Student: The surface this antibody Fv covers is mostly helical, with a short loop, and belongs to the UPF0147 protein EF806_02545 from Euryarchaeota.

The target sequence is MMSTKEETIRECVDIIEKIIADASVPKNIRRVVGEVRSNILDESKDIPMRATMAISLLEEISSDSNMPLPTRTKIWEVISLLETISVD

The starting binder is VH: EVQLVQSGPELKKPGASVKVSCKASGYNFTAYYMNWVRQAPGQGLEWMGWINPGDGDPTYADDFKGRFVFSLDTSVSTAYLQISSLKAEDTAVYYCERMPGGDNWGQGTLVTVSS VL: DIQVTQSPSSLSASVGDRVTITCITSTDISSYLNWYQQKPGKVPKLLISGASLLYPGVPSRFSGSGSGTDFTLTISSLQPEDVATYYCLQLYSGPLTFGQGTKVEIK

Predicted structure:
């Protein structure tokens, strides 16, 4: 049985993997999102730390005005989920 | 924590102007669009548009092209909605919301237009 | 522009009833649809994102389903605190479009 925070991480990973698999997403965005995936799955760090670092990475690419709305929406959805687990 | 705090209620006469503010805190203001949503009394939610704080470009829904102007002051992390030539049918609660489809809403600003 | 048709506009049900609200879109929006709850005098709150993802802290009696053009919000066992107006929002492309709302009341 997974905790609520672990369920939230799983949901984030599911969304992230859809972004990575979408060839219409610019390569630089897919690379950063891949880095986010590695970060949130890194069990050597506690969950609030992973969430905080992941949010920071996603915010940097969110300023890119060339990002398509569907991709931007998925990124915001991940950020919103991570915000719920970034607090101790 | 993410907070959006809107300016207080306004009572205006037809033909006047109003400027509603939405002050953001607890997040990187320029990383997220700011949405504006209208709700007339007893009515549903209407998406008015958004503004991208990264470049300051607003996008308006068709019914809100004209008298409605979105703007920003990034130095104080504040978004603004200005409505000119107010009409009685502009009476509504106006909400700001961080990023489309999120869960961070301002508390709403009631604008009442009455002679 | 993407049209969103929400039904019913209102309903009245008993505590414990299963309640179903639908949104139908004029074009395929994949899963880019959210559901919101607005209690009287309150700001809207997110229930479901991406058609089916239950937002953290939302009771598990709420669920969302659908993709493409047909979407459903289900309350498996209506509770007194669920009295509210429910809205869907398409966020596939601008301009964004809310459904007209469904007012849910207790008999």
């Amino acid at each position: 049985m997974m905790s609520t925070k672990e369920e939230t991480i799983r949901e984030c990973v599911d969304i992230i993997e859809k972004i990575i698999a979408d060839a219409s997403v610019p390569k630089n965005i897919r690379r950063v999102v891949g880095e986010v995936r590695s970060n949130i799955l890194d069990e050597s760090k506690d969950i609030p730390m992973r969430a905080t670092m992941a949010i920071s990475l996603l915010e940097e690419i969110s300023s890119d005005s060339n990002m398509p709305l569907p991709t931007r929406t998925k990124i915001w959805e991940v950020i919103s989920l991570l915000e719920t687990i970034s607090v101790d | 924590e993410v907070q959006l705090v809107q300016s207080g209620p306004e009572l205006k006469k037809p033909g006047a102007s109003v400027k509603v503010s939405c002050k953001a805190s607890g997040y990187n203001f320029t990383a997220y669009y700011m949405n504006w949503v209208r709700q007339a009394p007893g009515q549903g939610l209407e998406w008015m548009g958004w503004i991208n704080p990264g470049d300051g470009d607003p996008t308006y829904a068709d019914d809100f092209k004209g008298r409605f102007v979105f703007s920003l002051d990034t130095s104080v992390s504040t978004a603004y909605l200005q409505i000119s030539s107010l009409k009685a049918e502009d009476t509504a609660v106006y909400y700001c919301e961080r990023m489309p489809g999120g869960d961070n809403w301002g508390q709403g600003t009631l604008v009442t237009v009455s002679s | 522009d993407i049209q969103v048709t929400q039904s019913p506009s209102s309903l009245s049900a008993s505590v414990g009833d299963r309640v179903t609200i639908t949104c139908i879109t004029s074009t395929d929006i994949s899963s880019y649809l959210n559901w919101y709850q607005q209690k009287p005098g309150k700001v809207p709150k997110l229930l479901i994102s991406g058609a089916s993802l239950l937002y953290p802290g939302v009771p598990s009696r709420f669920s969302g389903s659908g993709s493409g053009t047909d979407f459903t919000l289900t309350i498996s066992s209506l509770q007194p605190e669920d009295v509210a107006t429910y809205y869907c929002l398409q966020l596939y492309s601008g301009p964004l479009t809310f459904g007209q709302g469904t007012k849910v009341e207790i008999k």

How do they meet?

Tutor: The structures and binding outcomes are all computational estimates, with no measurement behind them. Binder residues carry HC or LC for heavy or light chain, unprefixed residues are the target's, and numbering is sequential along each chain.

HC Y32, HC Y33, HC M99 and HC P100 gather around W76, and HC R98 forms a salt bridge with E83. The light chain covers P70, T73, K74 and E77, reaching out to E11, L81 and T84.

Student: What happens with HC Y33F and HC P100A?

Tutor: Predicted affinity is far lower. In the baseline, HC Y33 in CDR-H1 hydrogen-bonds to R72, and both edited residues lie against W76. The mutant gives up a hydroxyl and a rigid ring, but it has no reliable placement on the target, and either loss could be responsible.

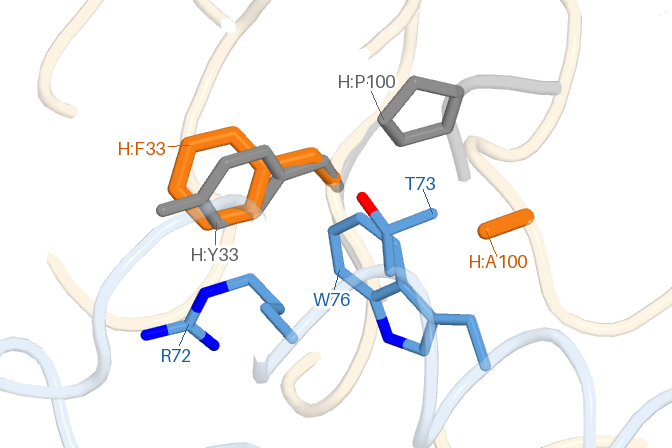
HC Y33F and HC P100A are overlaid on the earlier pose near R72, T73 and W76, with old side chains gray, new ones orange and target residues blue. Each close-up shows one of several predicted models, with close polar atoms joined by dashes; the text counts only contacts that most of the models share.

Student: How about HC N28F with LC S93T?

Tutor: The predicted effect is neutral. Phenylalanine rests against E59, which HC N28 only grazes, while LC position 93 stays at the fringe of L69. The added contact brings no evident benefit, so the starting design remains the baseline.

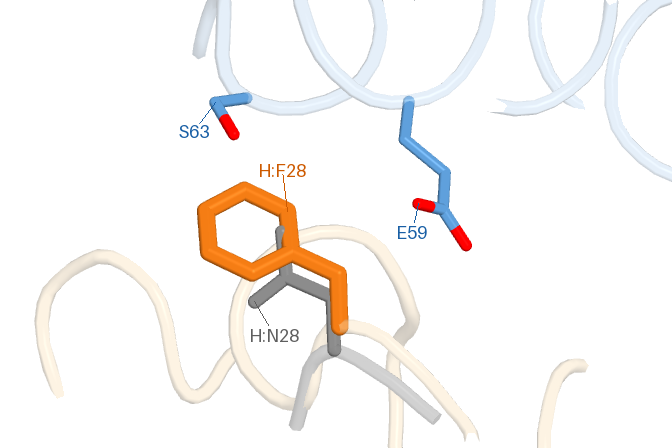
HC N28F is shown with E59 and S63.

Student: And LC S49F with LC Y55F?

Tutor: The modelled interface improves, and this mutant becomes the baseline. Framework residue LC S49 trades its hydrogen bond to E77 for a ring lying against E77 and L81. LC position 55 skims S80 and T84 with or without its hydroxyl. The LC G50 backbone bond to E77 and the LC L53 contact with E11 disappear. Extra nonpolar contact may outweigh those losses, but neither edit can be credited alone.

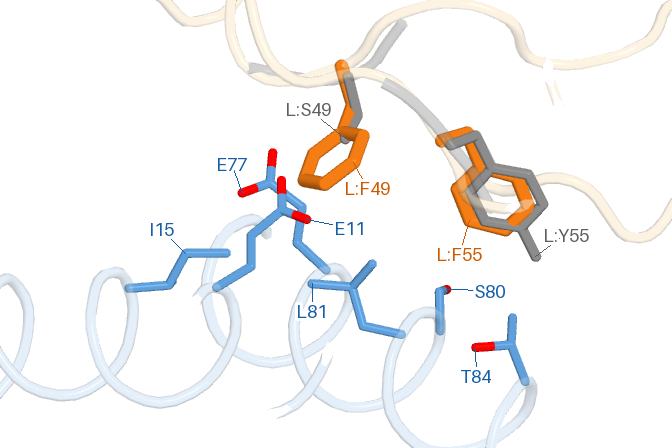
LC S49F and LC Y55F appear with E77, S80, L81 and T84.

Student: What do HC R98F and HC P100W do?

Tutor: They make the modelled interaction much weaker, leaving no dependable pose. Phenylalanine cannot replace the salt bridge from HC R98 to E83, and tryptophan may be too bulky for the place HC P100 occupies against W76.

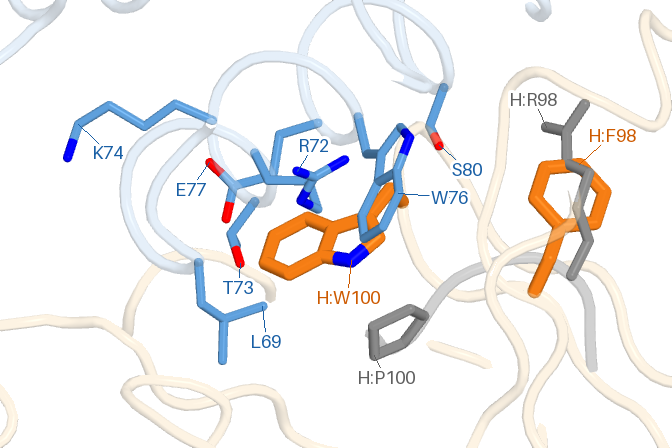
HC R98F and HC P100W are overlaid on the earlier pose near T73, W76, E77 and S80.

Student: What about HC P100A by itself?

Tutor: The predicted effect is strongly negative. Proline in CDR-H3 sits against W76, whereas alanine only brushes W76, E77 and S80, and the binder shifts. This isolates the proline as important, probably for both its contact surface and its hold on the loop's shape.

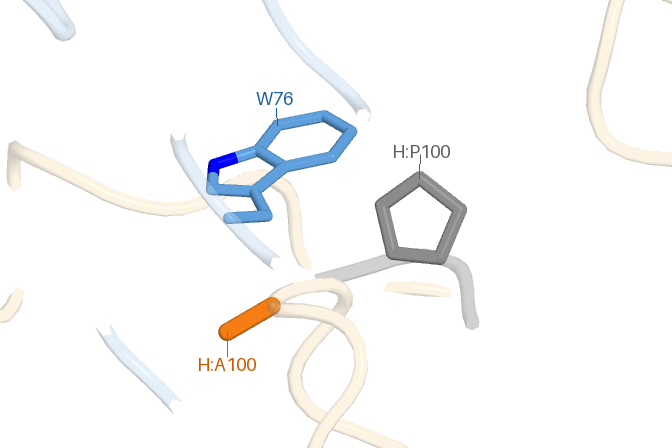
HC P100A is shown beside W76, with the old binder laid onto the new pose.

Student: Suppose the edits are HC Y32R and HC Y33V?

Tutor: The modelled interface deteriorates sharply. HC Y32 hydrogen-bonds to E59 and contacts W76 and I79; arginine instead makes salt bridges with E59 and E83. HC V33 keeps W76 but loses R72, while HC W50 gains contact with W76. The new charge pairs apparently cannot make up for two missing aromatic rings.

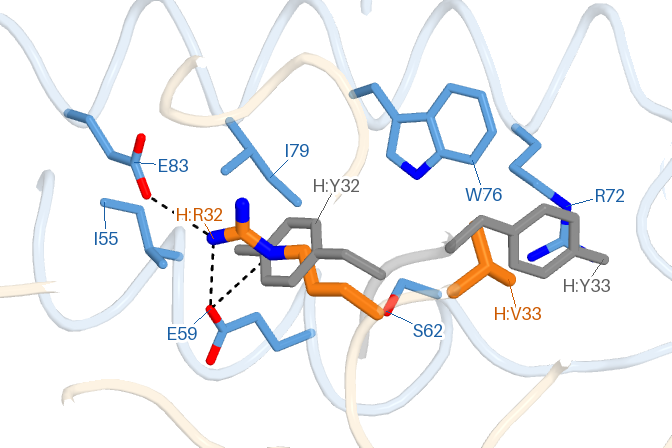
HC Y32R and HC Y33V appear with E59, R72, W76, I79 and E83.

Student: How does LC G50Y fare?

Tutor: Predicted affinity is lower. This CDR-L2 glycine lies just within reach of E77, but the tyrosine meets E35 and M53 in a different binding arrangement. That suggests the original one has little room for a ring here.

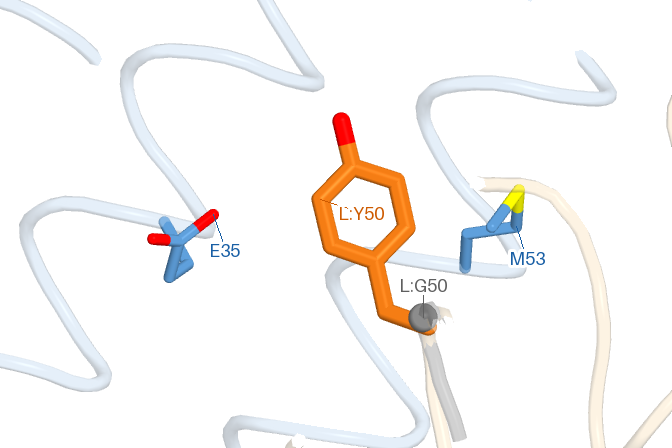
LC G50Y is shown with E35 and M53, with the old binder laid onto the new pose.

Student: And HC M99P?

Tutor: The modelled interaction gets stronger, so the edit joins the baseline. Proline contacts W76 just as methionine does, and the gains appear elsewhere: HC W50 reaches W76, HC N28 hydrogen-bonds to E59, and HC N52 bonds to the S63 backbone. A stiffer CDR-H3 may help the neighbouring loops settle onto the target.

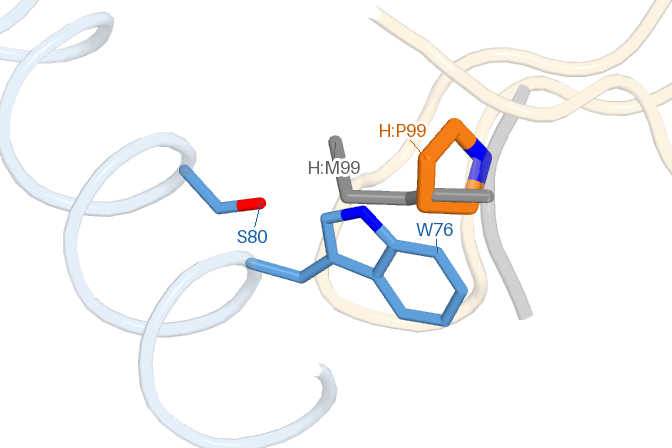
HC M99P appears with W76 and S80.

Student: What comes of HC G101F with LC F55S?

Tutor: Predicted affinity is much lower. In the baseline, the backbones of HC G101 and HC G102 hydrogen-bond to S80, and LC F55 now lies against S80 and T84. The mutant shifts and loses all of these, plus the LC P56 contact with L81, while HC F101 meets E77. Crowding the loop and removing the light-chain ring could both contribute.

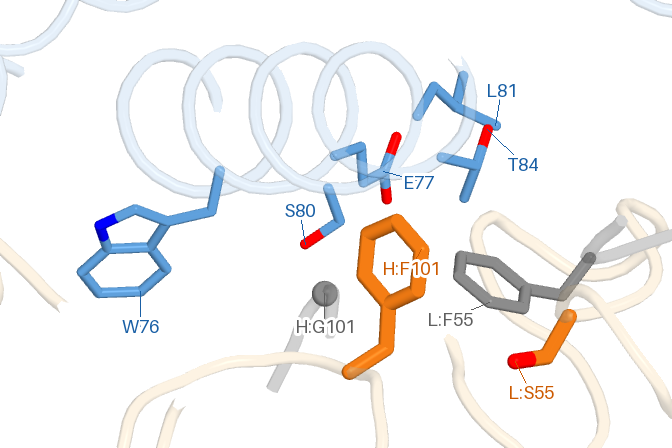
HC G101F and LC F55S are shown with E77, S80, L81 and T84.

Student: What does LC G94T do?

Tutor: Its predicted effect is heavily negative. This CDR-L3 glycine hardly reaches L69, and the threonine mutant cannot be placed with confidence. The contacts do not explain so large a loss.

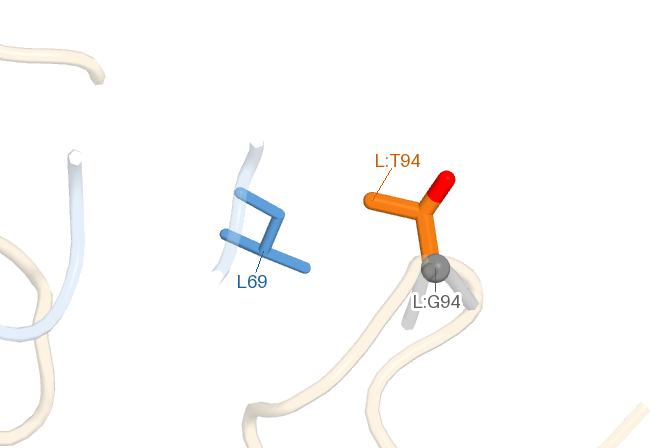
LC G94T is overlaid on the earlier pose near L69.

Student: How about HC G101H?

Tutor: The modelled interaction gets weaker. Histidine finds no lasting partner, and both backbone bonds to S80 vanish, although HC P100 now touches that serine. HC N28 also loses its bond to E59, and LC L53 its contact with E11. Glycine may permit a loop shape that large side chains disfavor.

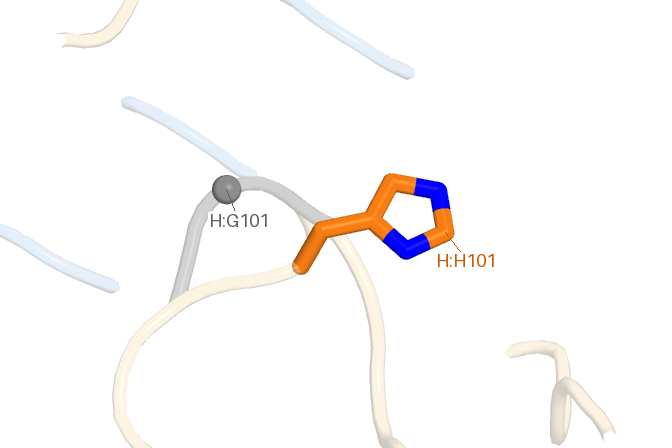
HC G101H is shown with the old binder laid onto the new pose and no target residue close enough to draw.

Student: And LC S31D with LC F49S?

Tutor: Predicted affinity is higher, and both edits enter the baseline. LC S31 in CDR-L1 has no steady partner, whereas aspartate forms salt bridges with K18 and K74. With LC S49 restored, its hydrogen bond to E77 returns, as does that of the LC G50 backbone. LC L53 picks up L81, and HC A31 bonds backbone to backbone with S63.

The two glycine bonds to S80 and the LC Y32 bond to K74 are lost. Placing an acid between two lysines plausibly helps offset this, though its share cannot be separated from the serine's.

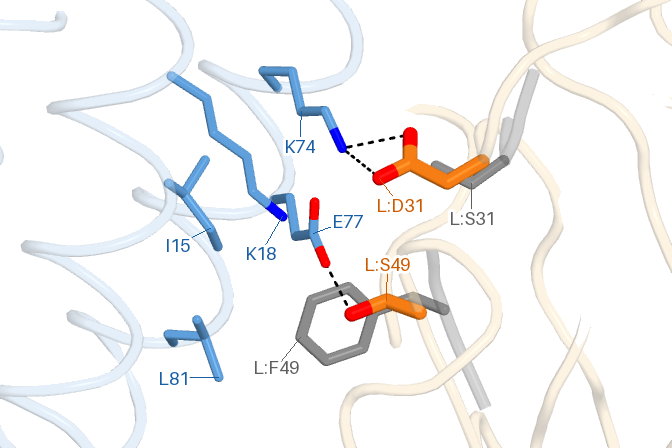
LC S31D and LC F49S appear with K18, K74, E77 and L81.

Student: What happens with HC R98Y and LC G50D?

Tutor: The modelled interface deteriorates badly, and no trustworthy pose emerges. Tyrosine removes the charge that pairs with E83. Aspartate adds a negative charge where the LC G50 backbone bonds to E77, so repulsion may add to the damage.

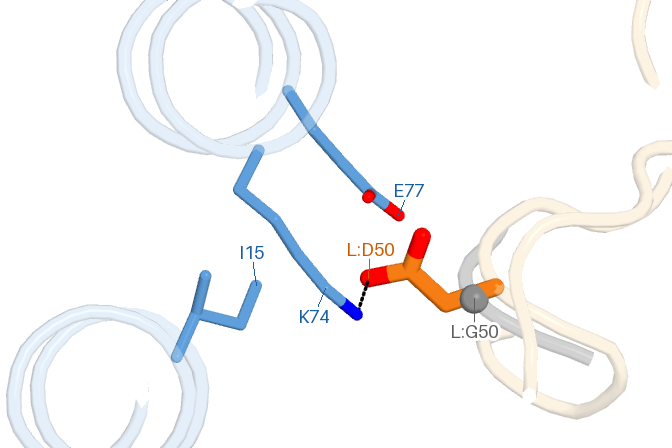
LC G50D is shown with I15, K74 and E77.

Student: What about HC W50L with LC S49R?

Tutor: The modelled interaction is far weaker. HC W50 in CDR-H2 spans L69 and W76, and leucine holds neither. Arginine gains a salt bridge with E11 and lies along E77 and L81, but both light-chain hydrogen bonds to E77 go. So do the links from HC A31 to S63 and LC L53 to E11, although HC Y32 regains W76. Again, a new salt bridge seems insufficient to cover the losses.

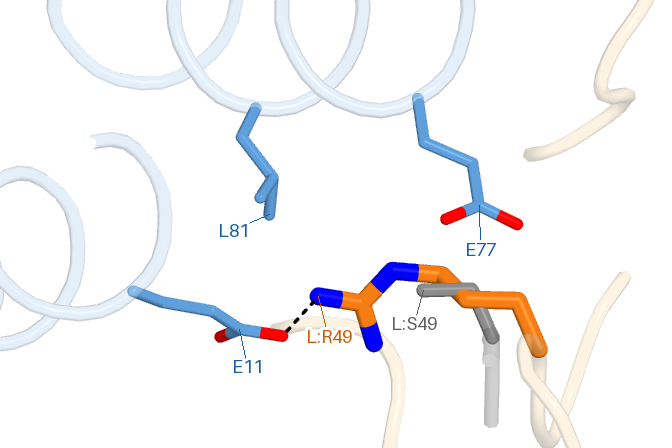
LC S49R appears with E11, E77 and L81.

Student: How does LC G94V fare?

Tutor: Predicted affinity is about the same, and the baseline stays. Valine, like glycine, only skims L69. Since valine and threonine are similar in size and both branched, bulk alone cannot explain the threonine result.

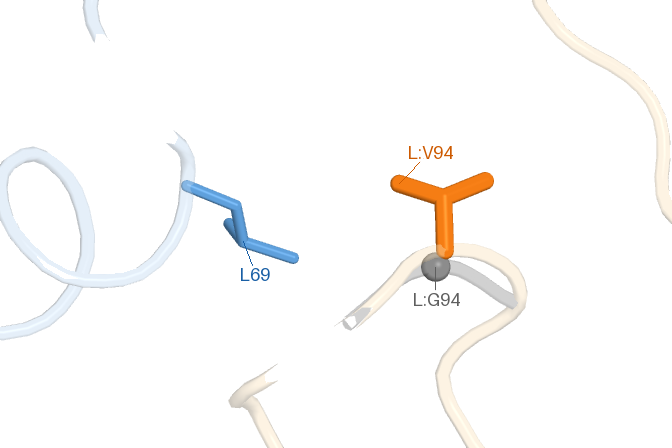
LC G94V is shown beside L69.

Student: And HC N28Y with LC S93D?

Tutor: The modelled interface is essentially no better or worse, so neither edit is kept. Tyrosine replaces the HC N28 hydrogen bond to E59 with packing on the same residue, and LC position 93 still scarcely reaches L69. Both positions look tolerant.

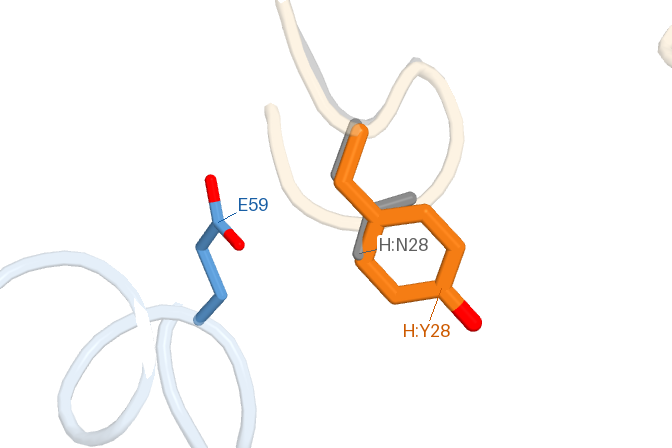
HC N28Y appears beside E59.

Student: What does HC G102S do?

Tutor: The predicted effect is negligible, and the baseline keeps glycine. Either residue makes only glancing contact with S80, so the added hydroxyl seems to find nothing useful.

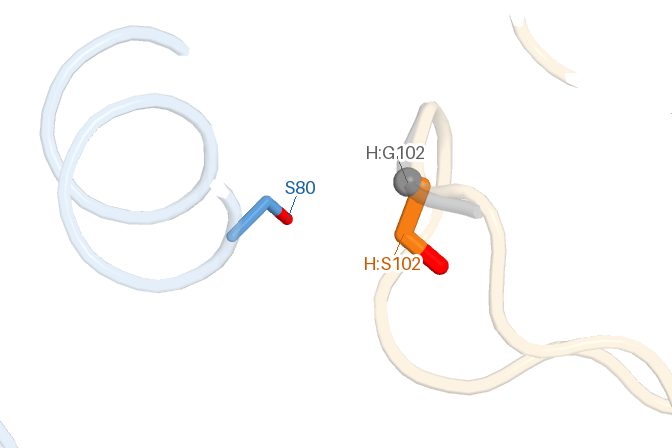
HC G102S is shown beside S80.

Student: How about LC Y32R with LC L91R?

Tutor: Predicted affinity falls steeply, and the mutant has no convincing pose. LC Y32 covers P70, T73 and K74, while LC L91 rests on T73 and bonds to it through the backbone. Two arginines probably disrupt that fit and bring unwelcome positive charge near K74.

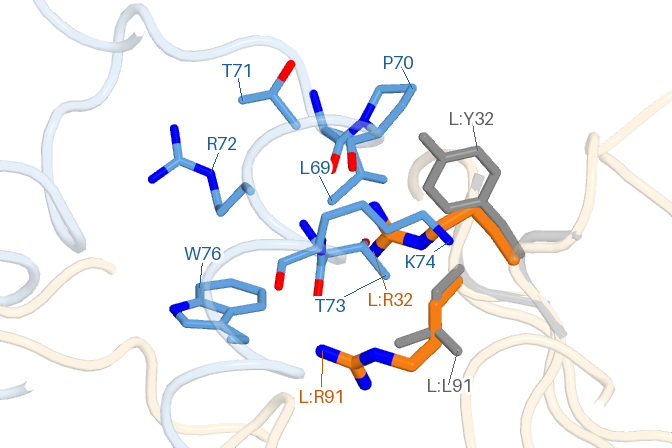
LC Y32R and LC L91R are overlaid on the earlier pose near P70, T73 and K74.

Student: Which design comes out best overall?

Tutor: The one carrying HC M99P, LC S31D and LC Y55F, with LC position 49 back at serine. Its predicted affinity is far higher than the starting design's, and its interface is modelled with confidence.

Its sequence is VH: EVQLVQSGPELKKPGASVKVSCKASGYNFTAYYMNWVRQAPGQGLEWMGWINPGDGDPTYADDFKGRFVFSLDTSVSTAYLQISSLKAEDTAVYYCERPPGGDNWGQGTLVTVSS VL: DIQVTQSPSSLSASVGDRVTITCITSTDISDYLNWYQQKPGKVPKLLISGASLLFPGVPSRFSGSGSGTDFTLTISSLQPEDVATYYCLQLYSGPLTFGQGTKVEIK

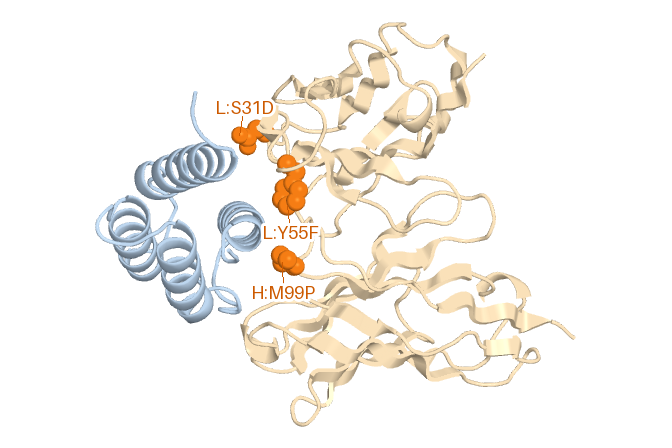
The whole final complex shows the target in pale blue and the binder in pale orange, with side chains that differ from the start as orange spheres.

Student: So what does this target want from a binder?

Tutor: The predictions favor rings around W76, supplied by HC Y33, HC W50, HC P99 and HC P100, with HC Y32 covering E59 and I79. They favor matched charges, with HC R98 facing E83 and LC D31 between K18 and K74, and small hydrogen-bonding partners for E77 at LC positions 49 and 50. Aromatic or nonpolar side chains suit LC positions 32 and 91 near T73, and LC positions 53, 55 and 56 around L81.

They disfavor shrinking HC P100, putting bulky residues at HC G101 or LC G50, and threonine at LC position 94. Mutants that give up interface aromatics also fare poorly in the models, even when they gain salt bridges, though that lesson rests on paired edits.